The target is 3-deoxy-D-manno-octulosonate 8-phosphate phosphatase KdsC, from Succinivibrionaceae.

Target sequence: MMEKIDTCYGPIDAAIFEKLKNIELIIFDVDGTLTDAGVYLDAKDGEYKKFNTKDGLGIMNLLKSGLKAAVITGRTSPLTVRRMKEVHIDYILQGQLDKGPALDKLCNDFNLTPDKIAVIGDDLNDLPLFQRVGFSACPKDAHSYIQKIASIVLHRDGGHGAGRELCDLLMMAHGLLNTDGGPK

Starting nanobody, numbered sequentially along the chain: QVQLVESGGGLVQAGGSLRLSCAASESIFSFAAMGWFRQAPGPEREFVATITTRIGKTYYRNSVKGRFTISRDNAKNTVYLQMNNMKPEDTAVYYCAAKEYSYSFRASSFDYWGQGTQVTVSS

The two are predicted to dock like this:
Amino acid sequence: MMEKIDTCYGPIDAAIFEKLKNIELIIFDVDGTLTDAGVYLDAKDGEYKKFNTKDGLGIMNLLKSGLKAAVITGRTSPLTVRRMKEVHIDYILQGQLDKGPALDKLCNDFNLTPDKIAVIGDDLNDLPLFQRVGFSACPKDAHSYIQKIASIVLHRDGGHGAGRELCDLLMMAHGLLNTDGGPK
Amino acid sequence: QVQLVESGGGLVQAGGSLRLSCAASESIFSFAAMGWFRQAPGPEREFVATITTRIGKTYYRNSVKGRFTISRDNAKNTVYLQMNNMKPEDTAVYYCAAKEYSYSFRASSFDYWGQGTQVTVSS
């Protein structure tokens, strides 16, 4: 119990903000988190991904502020590399069937312990991260089990601003963004 | 055009101290991070220390932890490296660097560089 802080995303427990103050890096899943989990194919060899510009601005603002971001994803796609370059995430681990070893590599490369790390993910393949990081978040439309165990269930869906929402909340917790979402 | 100007290099005896300064031509809040790299004879610039300009979090190469301190003065748009208990192996050209987005400590991820200042530690 239970002071709440009013934010542009609604009231949020102050205890969540205390946890977020300790966080220095967000790990993003891609499919179902930065996308709506759609698989878009054509009758030839065309493959497409739909990313969200609100997430992109949130990530860029986060990185500009001095906080860090990375991607750990099970799939391998040049579309993911292209999009992450556009938003300035240069640490990308693709093809990670087991995300546990990927977290070990990330912690070593950033010289961070898991308690300084947040993850946003939407499905059971994110469990190895959720079980170890200092803070876990999921989109509103995430798998029901992930919703049950996450530190927060976000108000936005995957590919529809969930990534932006976590970026904003982390920046608010660090005093880098006003809780109404406006710039400081 | 962003400019970074180092000062404070020179000759110091082992065990001595030196303070490097890096003045930026614009607000250091234009950058996610600023820091110091060094190059002894050899092909690569070695990470020494960084500071996130808005948050103030500091990161150090393990071999300098406890001896070197990075700090900032926002009003002067300046970042400092206080180097204490210096050793001959600290001899190098020290470079100030800045990056627009904070995602790694690799030299290749830094966008802006100073001209370098020589630091020599005599035994």
């Amino acid at each position: 119990m239970m002071e709440k802080i009013d934010t542009c995303y609604g009231p949020i427990d102050a205890a969540i903000f205390e946890k977020l103050k300790n966080i220095e890096l967000i790990i993003f899943d891609v499919d179902g988190t930065l996308t709506d989990a759609g698989v878009y194919l054509d009758a030839k060899d065309g493959e497409y991904k739909k990313f969200n510009t609100k997430d992109g601005l949130g990530i860029m603002n986060l990185l500009k502020s001095g906080l860090k971001a990375a991607v750990i994803t099970g799939r391998t796609s040049p579309l993911t590399v292209r999009r992450m370059k556009e938003v300035h995430i240069d640490y990308i681990l693709q093809g990670q069937l087991d995300k546990g070893p990927a977290l070990d590599k990330l912690c070593n490369d950033f010289n961070l312990t898991p308690d300084k790390i947040a993850v946003i993910g939407d499905d059971l393949n994110d469990l190895p991260l959720f079980q170890r990081v200092g803070f876990s978040a999921c989109p509103k439309d995430a798998h029901s089990y992930i919703q049950k165990i996450a530190s927060i269930v976000l108000h936005r869906d995957g590919g529809h601003g969930a990534g932006r929402e976590l970026c904003d909340l982390l920046m608010m917790a660090h005093g880098l963004l006003n809780t109404d979402g406006g710039p400081k | 055009q962003v400019q970074l100007v180092e000062s404070g290099g020179g000759l110091v005896q082992a065990g001595g101290s030196l303070r490097l300064s890096c003045a930026a031509s614009e607000s250091i809040f234009s950058f996610a991070a600023m820091g110091w790299f060094r190059q002894a004879p050899g092909p690569e610039r070695e990470f020494v220390a960084t500071i996130t300009t808005r948050i103030g979090k500091t990161y150090y190469r393990n071999s300098v932890k406890g001896r070197f301190t990075i700090s900032r003065d926002n009003a002067k748009n300046t970042v400092y490296l206080q180097m204490n208990n210096m050793k001959p192996e600290d001899t190098a050209v020290y470079y100030c660097a800045a990056k627009e987005y904070s995602y790694s400590f690799r030299a290749s991820s830094f966008d802006y560089w100073g001209q370098g200042t020589q630091v020599t530690v005599s035994s």

Nothing here is measured; every structure and every effect on binding is a model's prediction.

Q: Binder A32 in CDR1 rests against target K64, and I55 in CDR2 against target G66, L67 and L176. What do A32S and I55G do?

A: Predicted binding is greatly reduced, and the model cannot place the candidate reliably. Glycine probably strips away hydrophobic packing, though neither swap is tested alone.

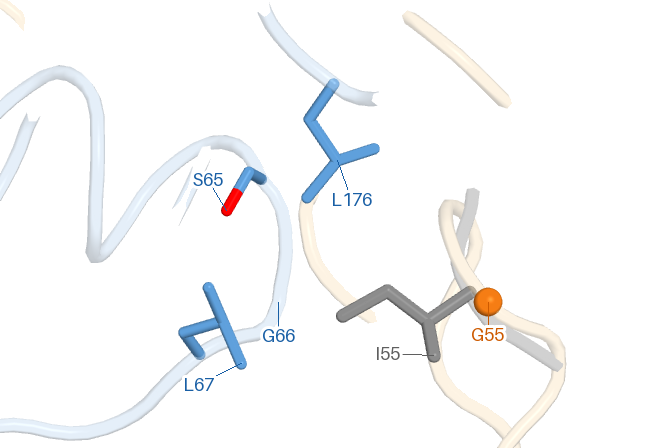
I55G is overlaid on the earlier pose near target S65, G66, L67 and L176, with the old side chain gray, the new residue orange and the target blue. Throughout, dashed lines are the polar contacts of just the one model drawn; some don't hold up in repeat predictions, and the text doesn't count them.

Q: Binder S102 in CDR3 hydrogen-bonds to the backbone of target L63 and G66. What if S102F joins A32Y, beside target K64?

A: The candidate comes out far behind in the prediction, with no dependable pose. The rings may not fit so near the target's backbone.

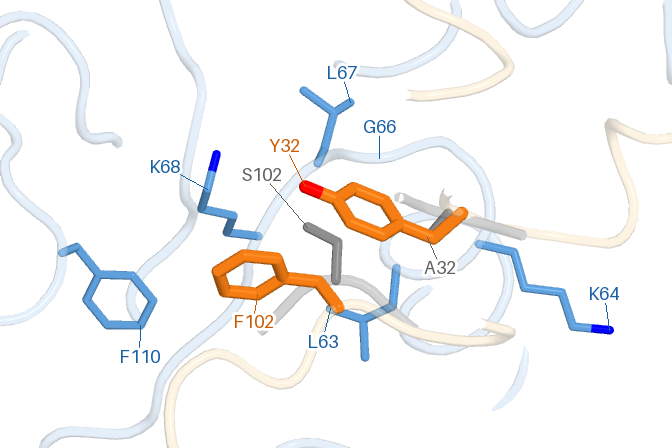
S102F and A32Y appear with target L63, K64, G66 and K68.

Q: At the same two sites, how do A32V and S102R fare?

A: They are computed to be very unfavorable, and the binding geometry is uncertain. Arginine may be too long to reproduce serine's close hydrogen bonds.

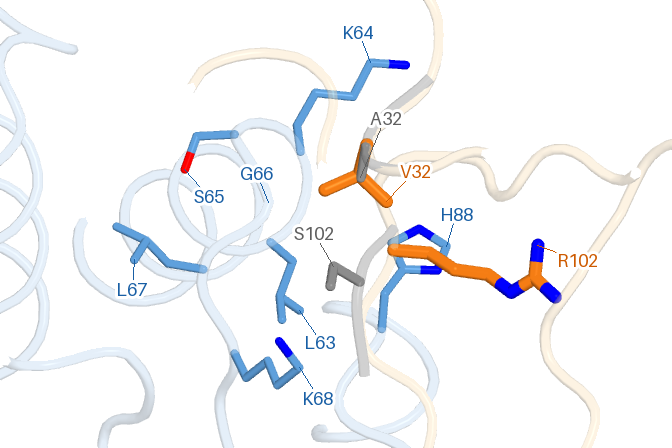
S102R and A32V are overlaid on the earlier pose near target L63, K64 and G66.

Q: Binder I55 touches target G66, L67 and L176, while Y103 in CDR3 lies against target D90. What about I55L with Y103F?

A: Predicted binding is improved, and this becomes the baseline. L55 keeps target L67 and L176, while F103 only grazes target K68 and F110. Binder S102 gains packing on target L63, which may help, but neither swap can be credited alone.

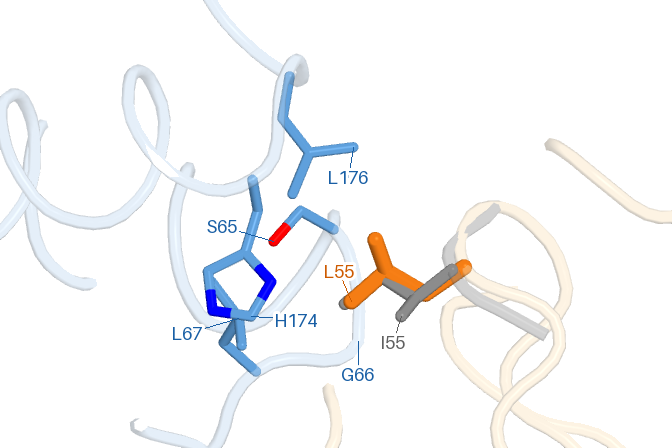
I55L appears with target G66, L67, H174 and L176.

Q: In CDR2, R54 skims target K64, S65 and L176, and L55 meets target L67 and L176. What follows from R54Y and L55S?

A: Predicted binding falls sharply, and no convincing pose emerges. A small polar serine likely suits the two target leucines poorly, though the tyrosine may contribute.

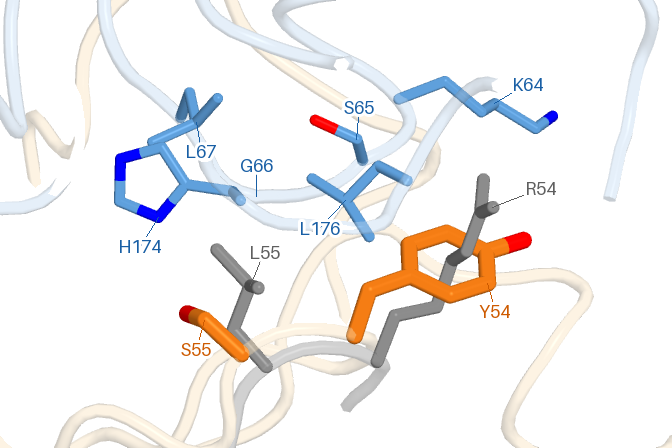
R54Y and L55S are overlaid on the earlier pose near target K64, L67 and L176.

Q: Binder Y101 in CDR3 nestles among target M60, L63, K64 and H88. What if Y101H accompanies L55T, beside target L67 and L176?

A: The pair is computed to be strongly unfavorable, leaving the binder's placement unresolved. Smaller, more polar side chains plausibly weaken both packing sites.

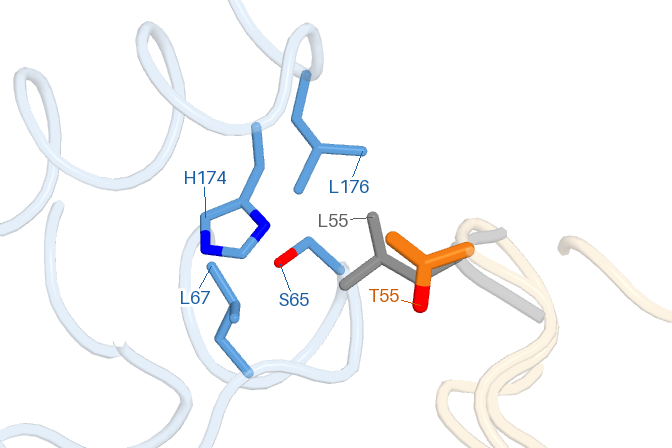
L55T is overlaid on the earlier pose near target L67, H174 and L176.

Q: L55I restores isoleucine beside target L67, and S102A removes the hydroxyl bonded to target G66's backbone. How do they compare with the baseline?

A: They come out far behind in the prediction, without a trustworthy pose. Since the starting design accommodates isoleucine, suspicion falls on the lost hydroxyl.

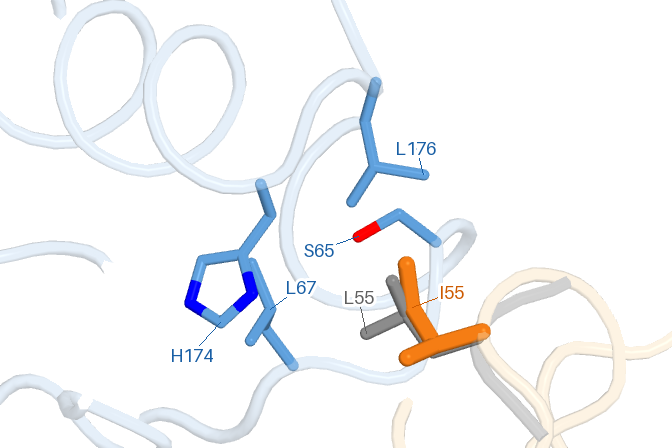
L55I is overlaid on the earlier pose near target S65, L67 and L176.

Q: Binder F103 grazes target K68 and F110, while the binder's own F110, in CDR3, has no lasting contact. What do F103R and F110Y bring?

A: Predicted binding is greatly improved, and both swaps enter the baseline. R103 lies against target H88 and D90, while Y110 still makes no lasting contact. Binder L55 reaches target H174, and S102 replaces Y59 in hydrogen-bonding to target K68, which now has binder K99 nearby. A polar residue may suit the acidic D90 better than phenylalanine does, although that swap is not isolated.

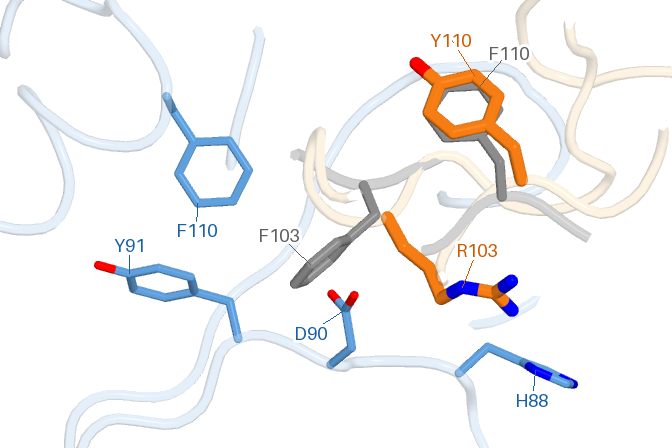
Binder swaps F103R and F110Y appear with target H88, D90, Y91 and F110.

Q: Binder Y59 in CDR2 hydrogen-bonds to target E24 and touches K68; S104 in CDR3 bonds to target D90 through backbone and side chain. What about Y59R and S104F?

A: Predicted binding is reduced. R59 loses steady contact, while F104 keeps the backbone bond and meets target Y91, D109 and F110. The added packing apparently fails to repay the lost side-chain hydrogen bonds.

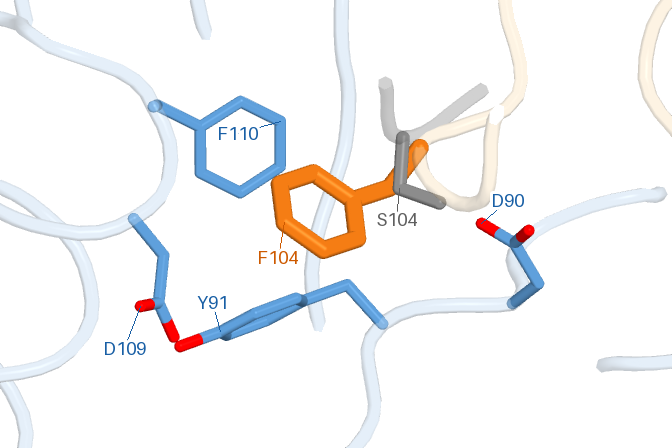
S104F appears with target D90, Y91, D109 and F110.

Q: In CDR3, K99 sits near target K68, and R103 touches target H88 and D90. Where do K99A and R103T lead?

A: The candidate comes out ahead in the prediction and becomes the baseline. A99 has no stable contact. T103 touches target D90 and bonds through its backbone to target K68, and binder S109 gains a hydrogen bond to D90. Relief of repulsion between the lysines and the new bonds may both contribute.

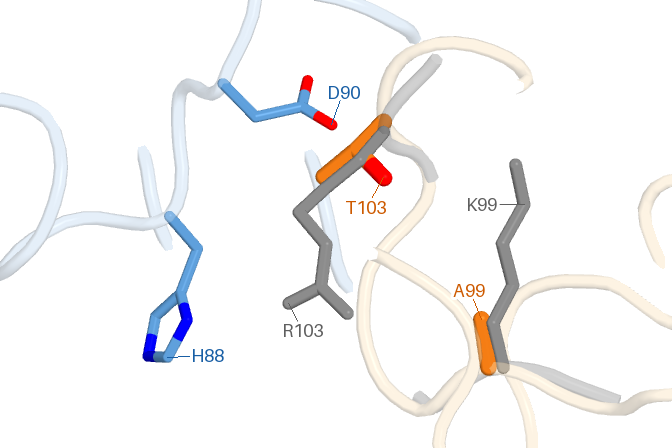
R103T and K99A appear with target H88 and D90.

Q: Binder E100 in CDR3 brushes target L63 and K64, while T103 engages target K68 and D90. What happens with E100T and T103W?

A: The swaps are computed to be unfavorable. T100 only brushes target K64, and W103 leaves target D90 for G66 and K68. The pose shifts, and binder R54 and Y59 lose hydrogen bonds, perhaps the price of fitting a bulky ring.

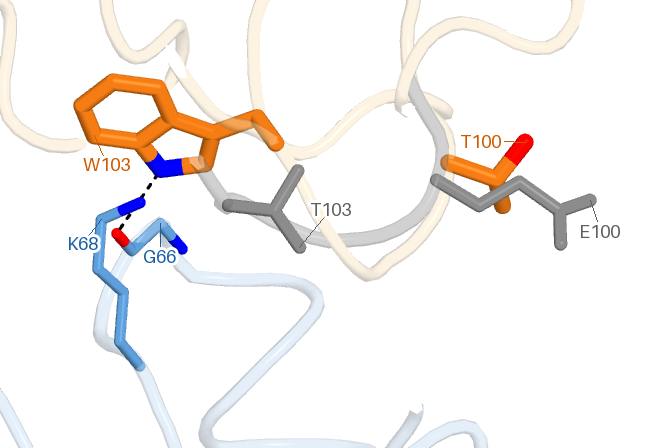
T103W and E100T appear near target G66 and K68, with the old binder overlaid on the new pose.

Q: Binder A32 touches target K64, and T52 in CDR2 touches target G66. What is the effect of A32V and T52I?

A: The candidate falls behind in the prediction. Both positions keep their partners, and binder K57 gains a salt bridge to target E24. However, binder R54, L55 and Y101 lose contacts with target K64, H174 and M60, respectively, suggesting that extra bulk disturbs neighboring interactions.

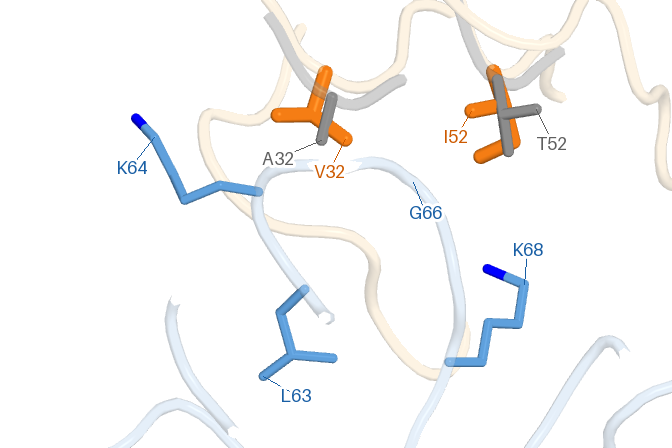
A32V and T52I appear with target L63, K64, G66 and K68.

Q: Binder K57 in CDR2 leans on target E24, and F105 in CDR3 on target K68 and F110. What do K57I and F105Y change?

A: Predicted binding is essentially unchanged, so the baseline stays. Both retain their packing, and Y105 adds a hydrogen bond to target F110's backbone. Packing may be what matters most at these sites.

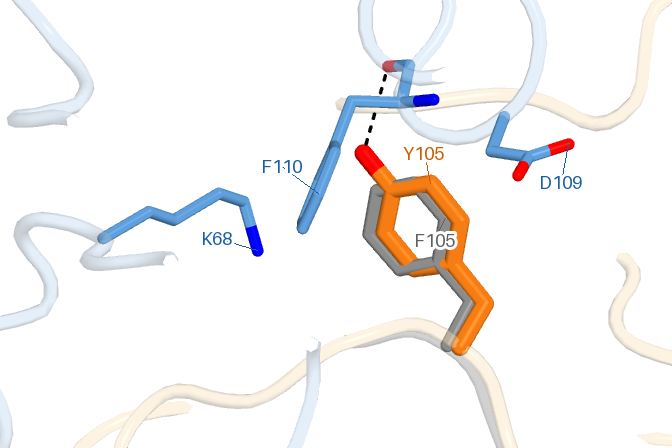
F105Y appears with target K68, D109 and F110.

Q: Binder S104 bonds to target D90 and touches Y91 and F110. What if S104P comes with K57S, beside target E24?

A: Predicted binding is greatly reduced. P104 keeps the packing but loses both bonds to D90, and S57 scarcely reaches E24. Proline has neither a backbone NH nor a hydroxyl, which likely explains part of the loss.

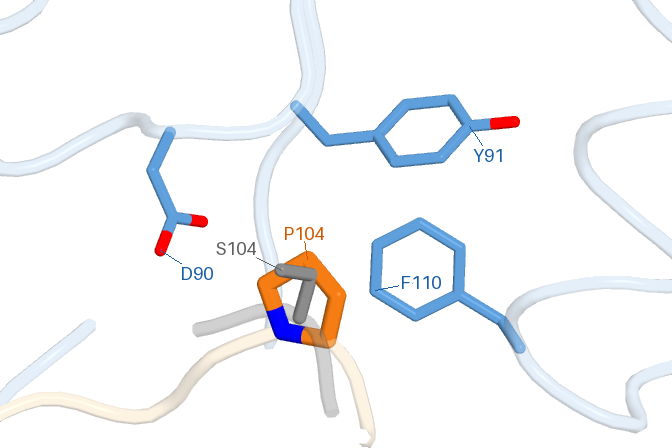
S104P appears with target D90, Y91 and F110.

Q: Binder R54 bonds to target K64's backbone and touches L176, while S102 bonds to target L63, G66 and K68. How do R54W and S102I fare?

A: They are computed to be highly unfavorable, with no credible pose. Every candidate replacing S102 shares this result, which points to a need for serine, although each carries a second swap.

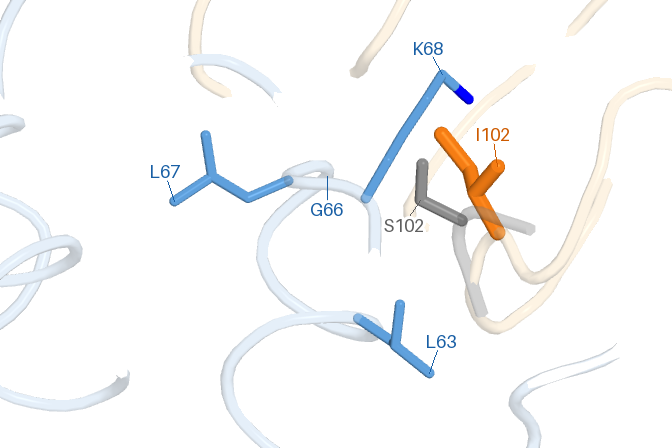
S102I is overlaid on the earlier pose near target L63, G66, L67 and K68.

Q: With binder R54 on target K64 and L176, and T103 on target K68 and D90, what do R54A and T103Y do?

A: The candidate lands far behind in the prediction. A54 touches only target S65, and Y103 moves to target G66 and K68. Binder S102 loses its backbone bond to target L63, and framework Y60 and N62 lose their bonds to target N111. The ring may displace the loop just as arginine's anchoring disappears.

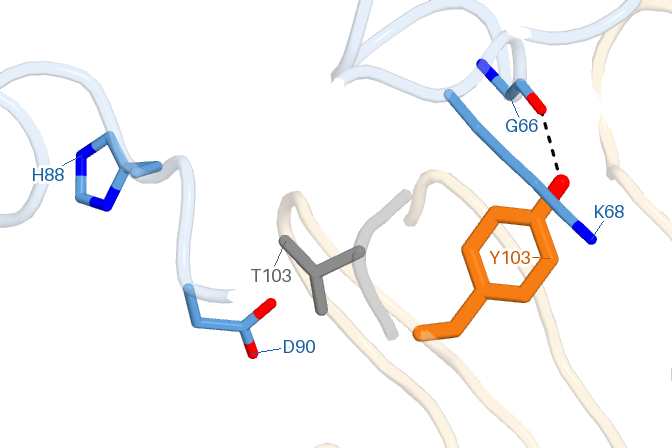
T103Y appears with target G66, K68, H88 and D90.

The best design overall carries I55L, K99A, Y103T and F110Y. It comes out far ahead of the start in the prediction, with a confidently modelled interface.

Final sequence: QVQLVESGGGLVQAGGSLRLSCAASESIFSFAAMGWFRQAPGPEREFVATITTRLGKTYYRNSVKGRFTISRDNAKNTVYLQMNNMKPEDTAVYYCAAAEYSTSFRASSYDYWGQGTQVTVSS

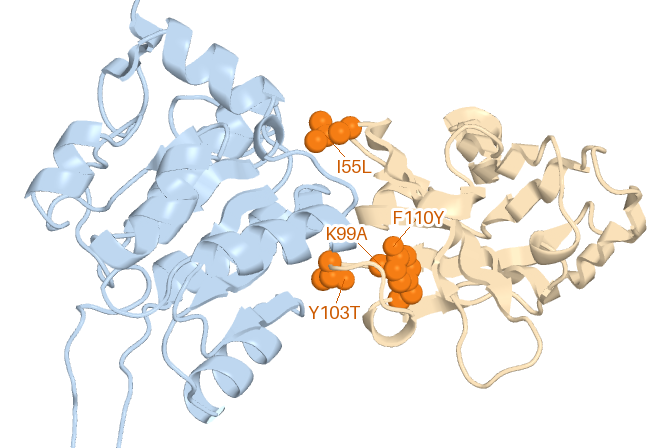
The final complex shows the target in pale blue and the binder in pale orange, with side chains that differ from the start as orange spheres.

The predictions favor a CDR3 that hydrogen-bonds closely to this target: serine at 102 for target L63, G66 and K68, threonine at 103 for K68 and D90, and serine at 104 for D90. Aromatic binder residues flank that stretch, with Y101 against target M60 and L63, and phenylalanine or tyrosine at 105 against target K68 and F110. In CDR2, they favor a hydrophobic residue such as leucine at 55 for target L67 and L176, with R54 bonding to target K64 and Y59 to target E24.

Because the swaps come in pairs, individual preferences remain inferences. The predictions argue against replacing binder S102, small or polar residues at 55, added bulk at 32 and 52, aromatic rings at 103, proline at 104, and a positive charge at 99 beside target K68.